Swaps in a nanobody directed at a DNA repair methyltransferase

The target is methylated-DNA--protein-cysteine methyltransferase from Paenibacillaceae, a type of protein that repairs DNA by moving a methyl group from a damaged base onto its own cysteine.

Target sequence: MTQTMPVSIRWAQIDVEPGPLLIAASPSGLCYVGSPGASYEELERGLKRAFPGGVALDNDEDAMAQYAAQVFAYLKGEQGEFTLSLDLMGTPFQRKVWQALLDIPYGQTSSYSEIAQRIGRPDAVRAVGTAIGANPVLIGIPCHRVIGKNGALTGYRGGLEMKRHLLELERRVPSNGEIR

Starting nanobody sequence: EVQLVESGGGLVQPGGSLRLSCAASRFDIDDYWMYWVRQAPGKGLEWVSEINPGGSWTKYPDSVKGRFTISRDNAKNTLYLQMNSLRPEDTAVYYCAASPGYGDPDDDDSEFFYRGQGTLVTVSS

A model of the two together, with the target as the first chain:
Amino acid sequence: MTQTMPVSIRWAQIDVEPGPLLIAASPSGLCYVGSPGASYEELERGLKRAFPGGVALDNDEDAMAQYAAQVFAYLKGEQGEFTLSLDLMGTPFQRKVWQALLDIPYGQTSSYSEIAQRIGRPDAVRAVGTAIGANPVLIGIPCHRVIGKNGALTGYRGGLEMKRHLLELERRVPSNGEIR
Amino acid sequence: EVQLVESGGGLVQPGGSLRLSCAASRFDIDDYWMYWVRQAPGKGLEWVSEINPGGSWTKYPDSVKGRFTISRDNAKNTLYLQMNSLRPEDTAVYYCAASPGYGDPDDDDSEFFYRGQGTLVTVSS
């Protein structure tokens, strides 16, 4: 008997500013945070791409509670760091890029060419931008912290208004939650 | 070269309506967040609407919420803004703008990848 078991994924909607988000986690950690207003169908497509052996999706607010709490705390300015495990499924190149994003400190930003340099691929700035846009876990992987050299927001999978909101939050609120 | 061409502006009385169109050429809007932004005389750019690539999510500042409706027809490569209950303070040049869902190389100095030349809307008695 051959067996190929789909990955068990729990998901929930969280109602936050700048808009409702869908979040999902595998047994290994948070694996999806969607854009504002994104549909269940968008979540399903993203997870099937990330887990090509199949997924079994279950709406489970209780199972997602600890992830939801950290997203809420971050967005309220109460906690600057996301400390729960992430389950990042991507190509080796994507994972290098996403790891470099994780190293950008709260309240700071980097340019696309700086990220390319950090991963040893200064020749691949456009591919870095594409990998940043493929980030499956908004907020948890801080792709909003990558901006153009002149301060331009350029692009964000969650839209420019969410990106602006997150950058303003991090500029106004120190990582320990105190208002500046 | 990529072009965004706005149309539909004009002179309208307060309380009136206009529908703006933005036709894109040489790129597909399908993958882009699309925006309407405006510039009143002597003022900076103000965003007035945002729509995601699929058309399922829209956002508006309070100044236009409930009066303006952004929509898109990806098959026609066209963005729209329906403006109702127009007020004199809506007088501005309106621009269509596009932003990708991902970042672009560092030598881009604009938060919008593409922006059209604009169409003038004048709201006056």

The site centres on a target loop running through Thr154, Tyr156 and Arg157 into a helix bearing Leu160, Glu161 and Arg164. It also includes a helical patch around Arg126 and loops containing Pro20 and Pro36. Numbering is sequential along each chain and follows no antibody scheme.

All structures and binding effects described here are computed, and none has been measured. Each design is made from, and compared with, the best one so far, called the template. The starting nanobody is the first template.

1. What happens when D108G and F113A put two small residues into the binder's CDR3? Result: Predicted binding is greatly reduced. Neither Asp108 nor Phe113 has a steady target contact in the template, and the design cannot be placed reliably, so contacts do not explain the loss.

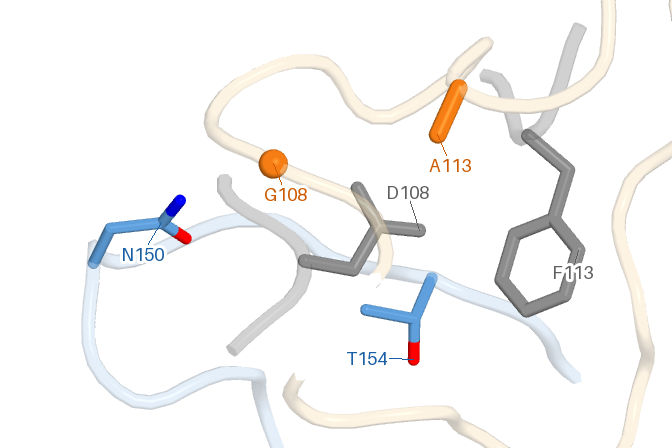
D108G and F113A near target Asn150 and Thr154, with old side chains in gray, new ones in orange and target residues in blue. These views use one predicted model apiece and draw its polar contacts as dashes; a bond that most other predictions lack is treated as absent in the text.

2. How does D106T, from an acid to a small neutral residue in CDR3, affect the design? Result: It ranks far lower. Binder Asp106 only grazes target Val125, yet with threonine no dependable binding mode emerges. So light a contact explains little, and the lost negative charge may matter more.

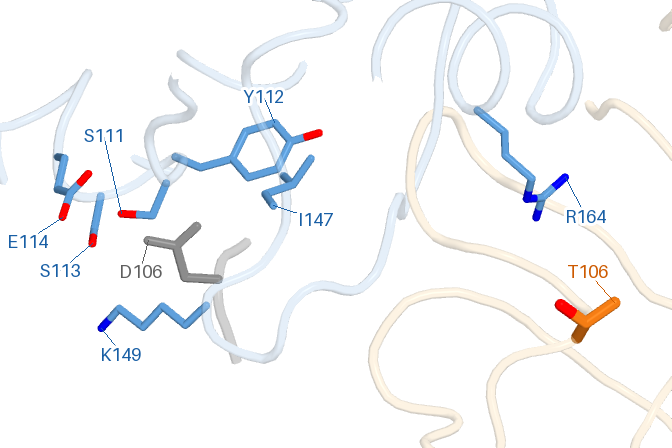
D106T laid onto the template's pose, with target residues including Tyr112, Lys149 and Arg164.

3. What follows from pairing W57T in CDR2 with G103F in CDR3? Result: The pair is predicted to be severely damaging. Binder Trp57 rests against target Gly19, Pro20, Pro36 and Gly37, a surface suited to a flat ring, while binder Gly103 brushes target Tyr112, Gly129, Thr154 and Gly155. The design's placement is uncertain, and either lost packing or new crowding could be responsible.

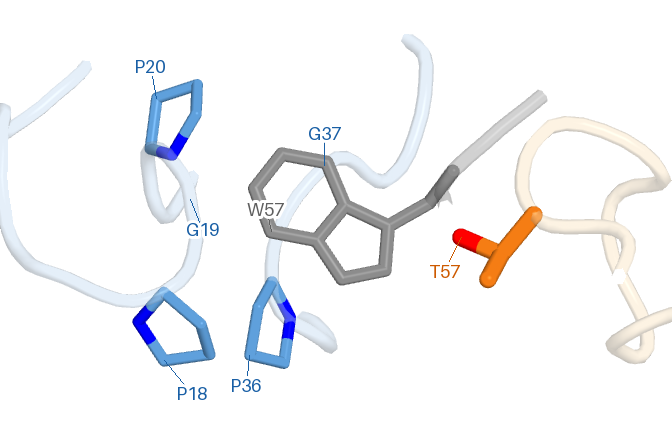
W57T beside target Pro18, Gly19, Pro20, Pro36 and Gly37.

4. How does CDR3 respond to S99R together with D106P? Result: This design is expected to be a much weaker binder. In the template, Ser99 hydrogen-bonds to the backbone of target Thr154 and lies against target Leu160. Arginine may be too long for that spot, while proline removes the charge at binder position 106 and restricts the loop. With no trustworthy model of the complex, both remain possibilities.

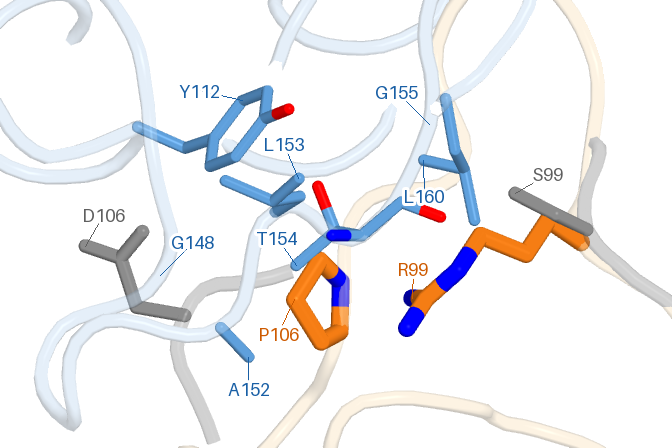
S99R and D106P laid onto the template's pose, with target residues including Tyr112, Thr154 and Leu160.

5. What does a hydrophobic residue do in CDR3, as D106L? Result: The swap is expected to hurt badly. The faint contact of Asp106 with target Val125 gives way to an unresolved interface. Leucine and threonine differ in shape and polarity but are both uncharged, which again suggests a role for the acid.

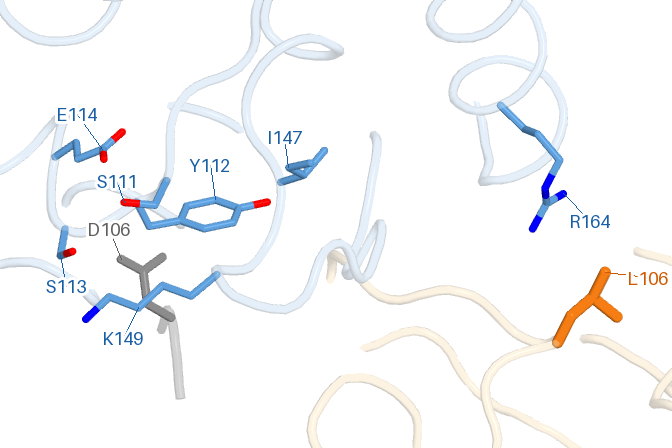
D106L laid onto the template's pose, with target residues including Tyr112, Lys149 and Arg164.

6. What if the same side chain is lengthened, as D106E? Result: Predicted binding is essentially unchanged. Where Asp106 skims target Val125, Glu106 forms a salt bridge with target Arg126. Glutamate is the only tolerated replacement tried here, so charge appears to count for more than length. The template keeps Asp106.

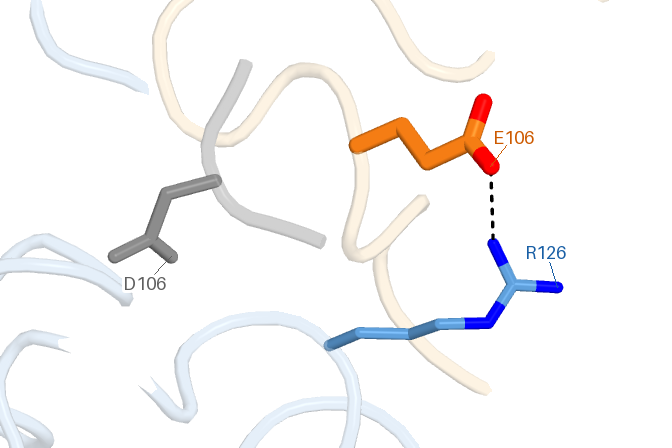
D106E beside target Arg126, with the template laid onto the new pose.

7. How does Y102L, from aromatic to aliphatic in CDR3, fare? Result: The design ranks far lower. Binder Tyr102 lightly touches target Gly129, Gly133, Gly155 and Tyr156, and the leucine version finds no convincing fit. Glycines leave the backbone exposed, and a flat ring may cover such a surface better than a branched side chain.

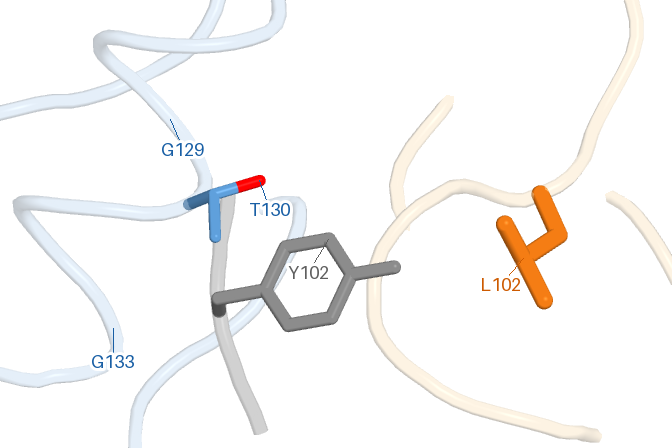
Y102L laid onto the template's pose, with target Gly129, Thr130 and Gly133.

8. What is the effect of W33S in CDR1 combined with G103V in CDR3? Result: Predicted binding is sharply reduced. Binder Trp33 hydrogen-bonds to the backbone of target Arg157 and covers target Gly158 and Gly159. Serine is probably too short to do both, and valine may crowd the space around binder position 103. The new contacts are undetermined, and neither swap can be singled out.

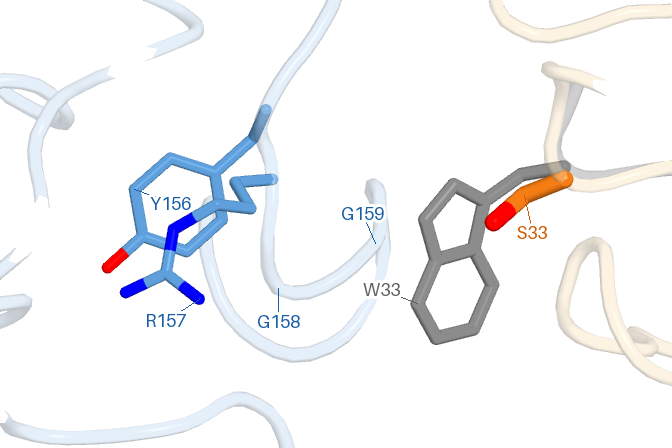
W33S laid onto the template's pose, with target Tyr156, Arg157, Gly158 and Gly159.

9. What comes of two leucines, Y35L in CDR1 and G103L in CDR3? Result: Together they are predicted to be highly damaging. Binder Tyr35 sits against target Leu160 and hydrogen-bonds to its backbone, a bond that a leucine side chain cannot supply. No reliable complex is obtained. Bulk at binder position 103 may contribute, but it is never tested alone.

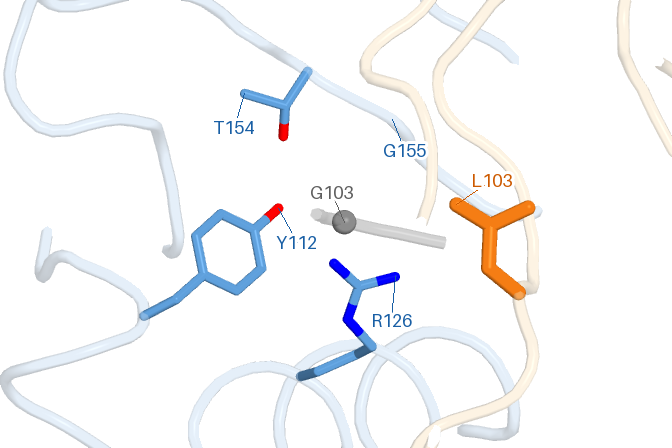
G103L laid onto the template's pose, with target Tyr112, Arg126, Thr154 and Gly155.

10. How does a smaller ring in CDR1, W33H, compare? Result: The design is expected to be a far weaker binder. Histidine could in principle mimic the hydrogen bond from Trp33 to target Arg157, but the nanobody has no well-defined position. The full breadth of tryptophan may be needed to reach that backbone while covering target Gly158 and Gly159.

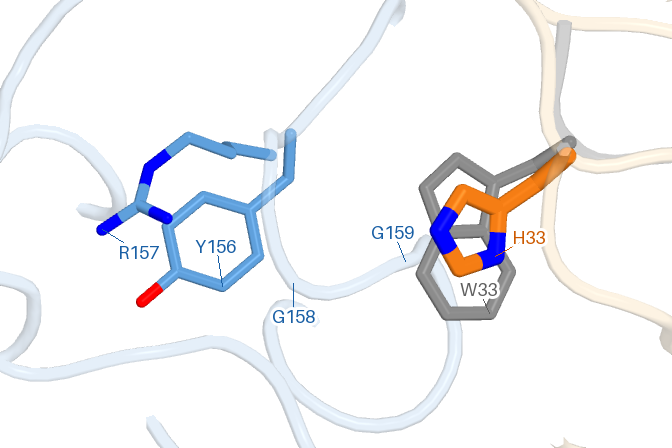
W33H laid onto the template's pose, with target Tyr156, Arg157, Gly158 and Gly159.

11. What happens with D108E and F113D, both in CDR3? Result: Predicted binding is improved, and this design becomes the template. Neither position holds a steady target contact before or after, so direct contacts do not account for the gain. This pair adds negative charge where design 1 removes it, which hints at an effect on electrostatics or loop shape. The credit cannot be divided between the swaps.

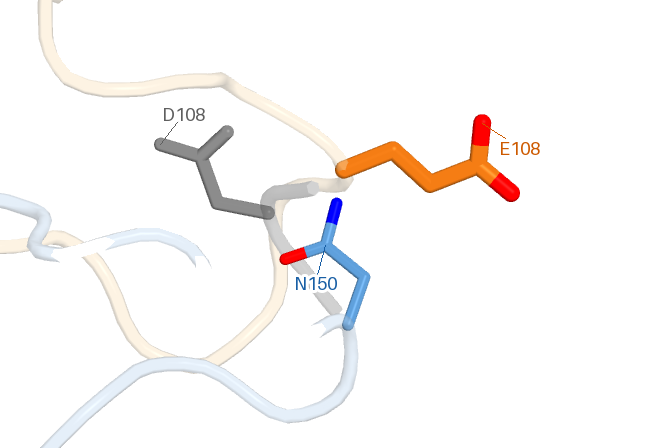
D108E near target Asn150.

12. How does the new template take E50Y in CDR2? Result: The swap is expected to hurt greatly. Binder Glu50 lies against target Glu161 and hydrogen-bonds to its backbone, despite their like charges. Tyrosine removes that repulsion but yields no credible arrangement. The backbone bond probably outweighs the cost of the charge, or the ring may not fit.

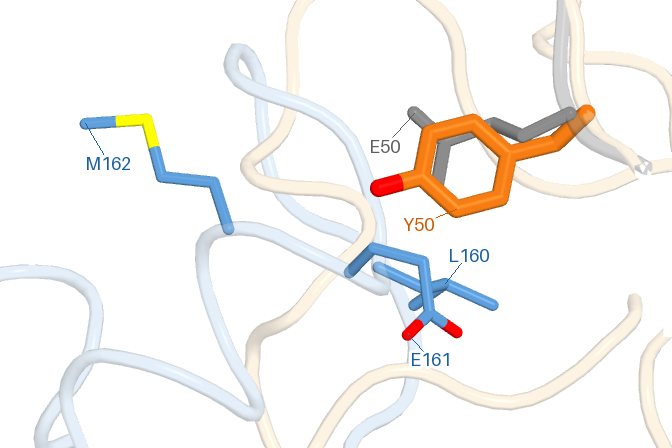
E50Y laid onto the template's pose, with target Leu160, Glu161 and Met162.

13. What does P100R, from proline to arginine in CDR3, do? Result: The design ranks far higher and becomes the template. Binder Pro100 only brushes target Gly155 and Tyr156, whereas Arg100 makes a backbone-to-backbone hydrogen bond with Tyr156. Nearby, binder Tyr102 gains packing against target Thr130, and the backbone of binder Gly103 bonds to target Tyr112. Proline is rigid and lacks a backbone NH, so its removal may matter more than arginine's charge, although no other replacement tests this.

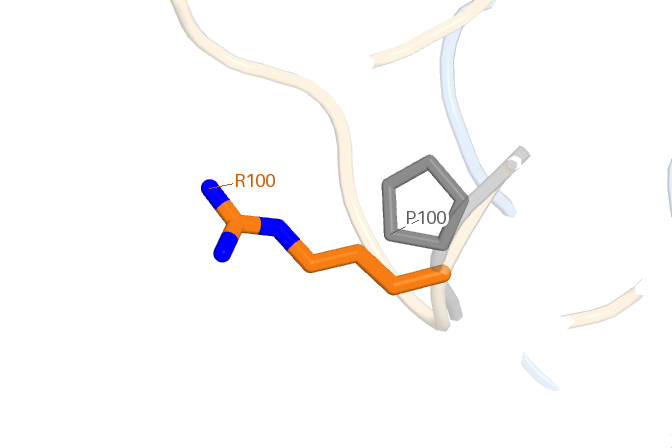
P100R, with no target residue close enough to be drawn.

14. What is the outcome of E50H in CDR2 with S110F in CDR3? Result: Predicted binding is heavily reduced. Binder Glu50 hydrogen-bonds to the backbone of target Leu160 and Glu161, while binder Ser110 just reaches target Ala152 and Thr154. The design's own contacts are too uncertain to read. Losing the Glu50 bonds would agree with design 12, though the phenylalanine may also interfere.

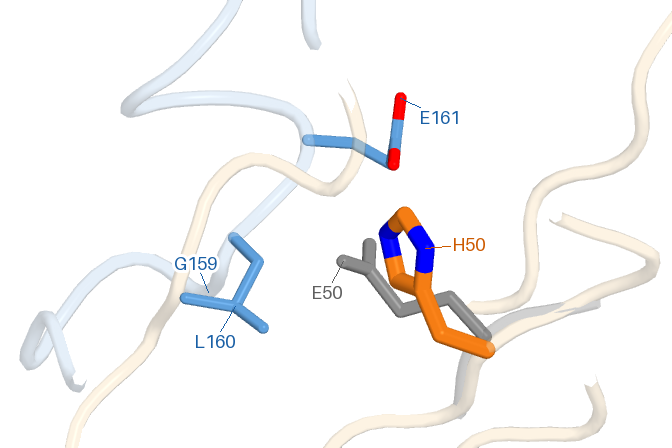
E50H laid onto the template's pose, with target Gly159, Leu160 and Glu161.

15. How does a small amide serve in CDR2, as W57N? Result: The design ranks much lower. Binder Trp57 spans target Pro18, Gly19, Pro20, Pro36 and Gly37. Asn57 keeps only Pro36, adding a hydrogen bond to its backbone, and binder Lys59 now leans on target Pro18. These additions apparently cannot make up for a broad ring lying across both loops.

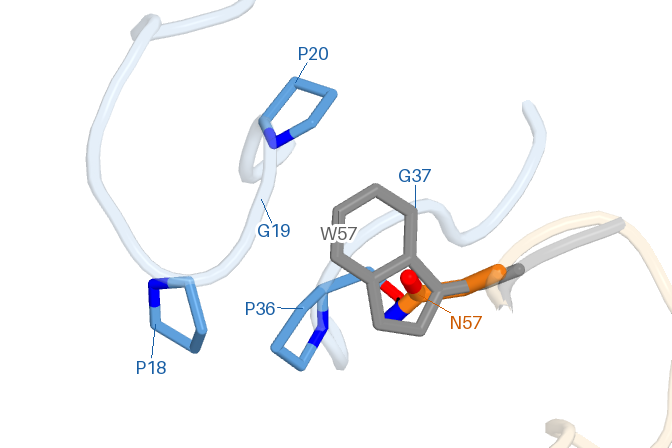
W57N beside target Pro18, Gly19, Pro20, Pro36 and Gly37.

16. What do Y102Q and E111K do together in CDR3? Result: They are predicted to be very damaging. In the template, Tyr102 lies over target Gly129, Thr130 and Gly133, and binder Glu111 forms a salt bridge with target Arg164. The design settles on no clear binding mode. Glutamine gives up the ring and lysine would face a like charge, so either could contribute.

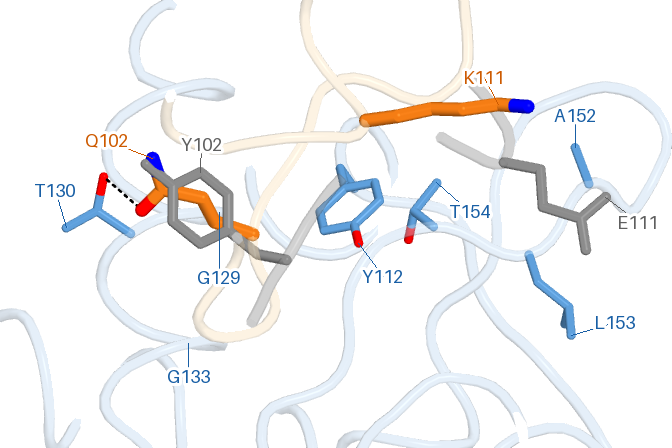
Y102Q and E111K, with target residues including Gly129, Thr130, Gly133 and Leu153.

The best overall is design 13, which carries P100R, D108E and F113D. It ranks far higher than the starting nanobody, and its interface is predicted with moderate confidence.

Final sequence: EVQLVESGGGLVQPGGSLRLSCAASRFDIDDYWMYWVRQAPGKGLEWVSEINPGGSWTKYPDSVKGRFTISRDNAKNTLYLQMNSLRPEDTAVYYCAASRGYGDPDDEDSEFDYRGQGTLVTVSS

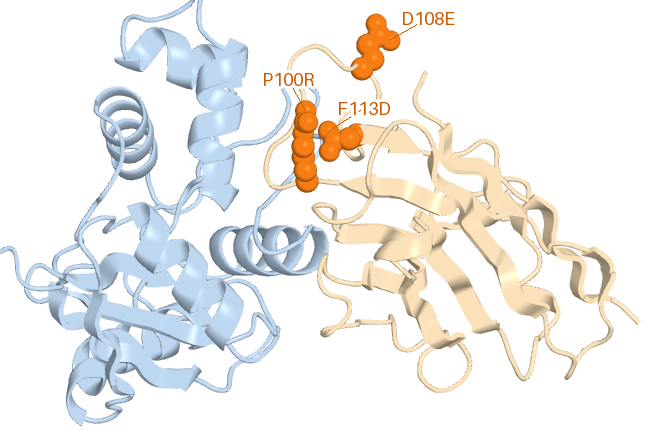
The whole final complex, with the target in pale blue, the binder in pale orange and side chains that differ from the start as orange spheres.

The predictions favor a binder that hydrogen-bonds to the target's backbone between Tyr156 and Glu161. The binder's Trp33, Tyr35 and Glu50 do this, joined by the backbone at position 100, where arginine is preferred to proline. Broad aromatic rings at binder positions 33, 57 and 102 suit the target's glycine-rich surfaces, while binder Tyr35, Ser99 and Phe112 gather around target Leu160.

They also favor acids in CDR3. In the final model, binder Asp104 and Asp106 pair with target Arg126, which binder Pro105 also touches, and binder Glu111 pairs with target Arg164. Either acid is tolerated at binder position 106, and Glu108 with Asp113 is predicted to be advantageous as a pair.

The clearest swaps to avoid in the binder are those that shrink or remove the rings at 33, 57 or 102, neutralize position 106, or put a ring in place of Glu50. Enlarging Gly103, Ser99 or Ser110, replacing Tyr35 and reversing the charge of Glu111 also look risky, although that evidence comes only from paired swaps.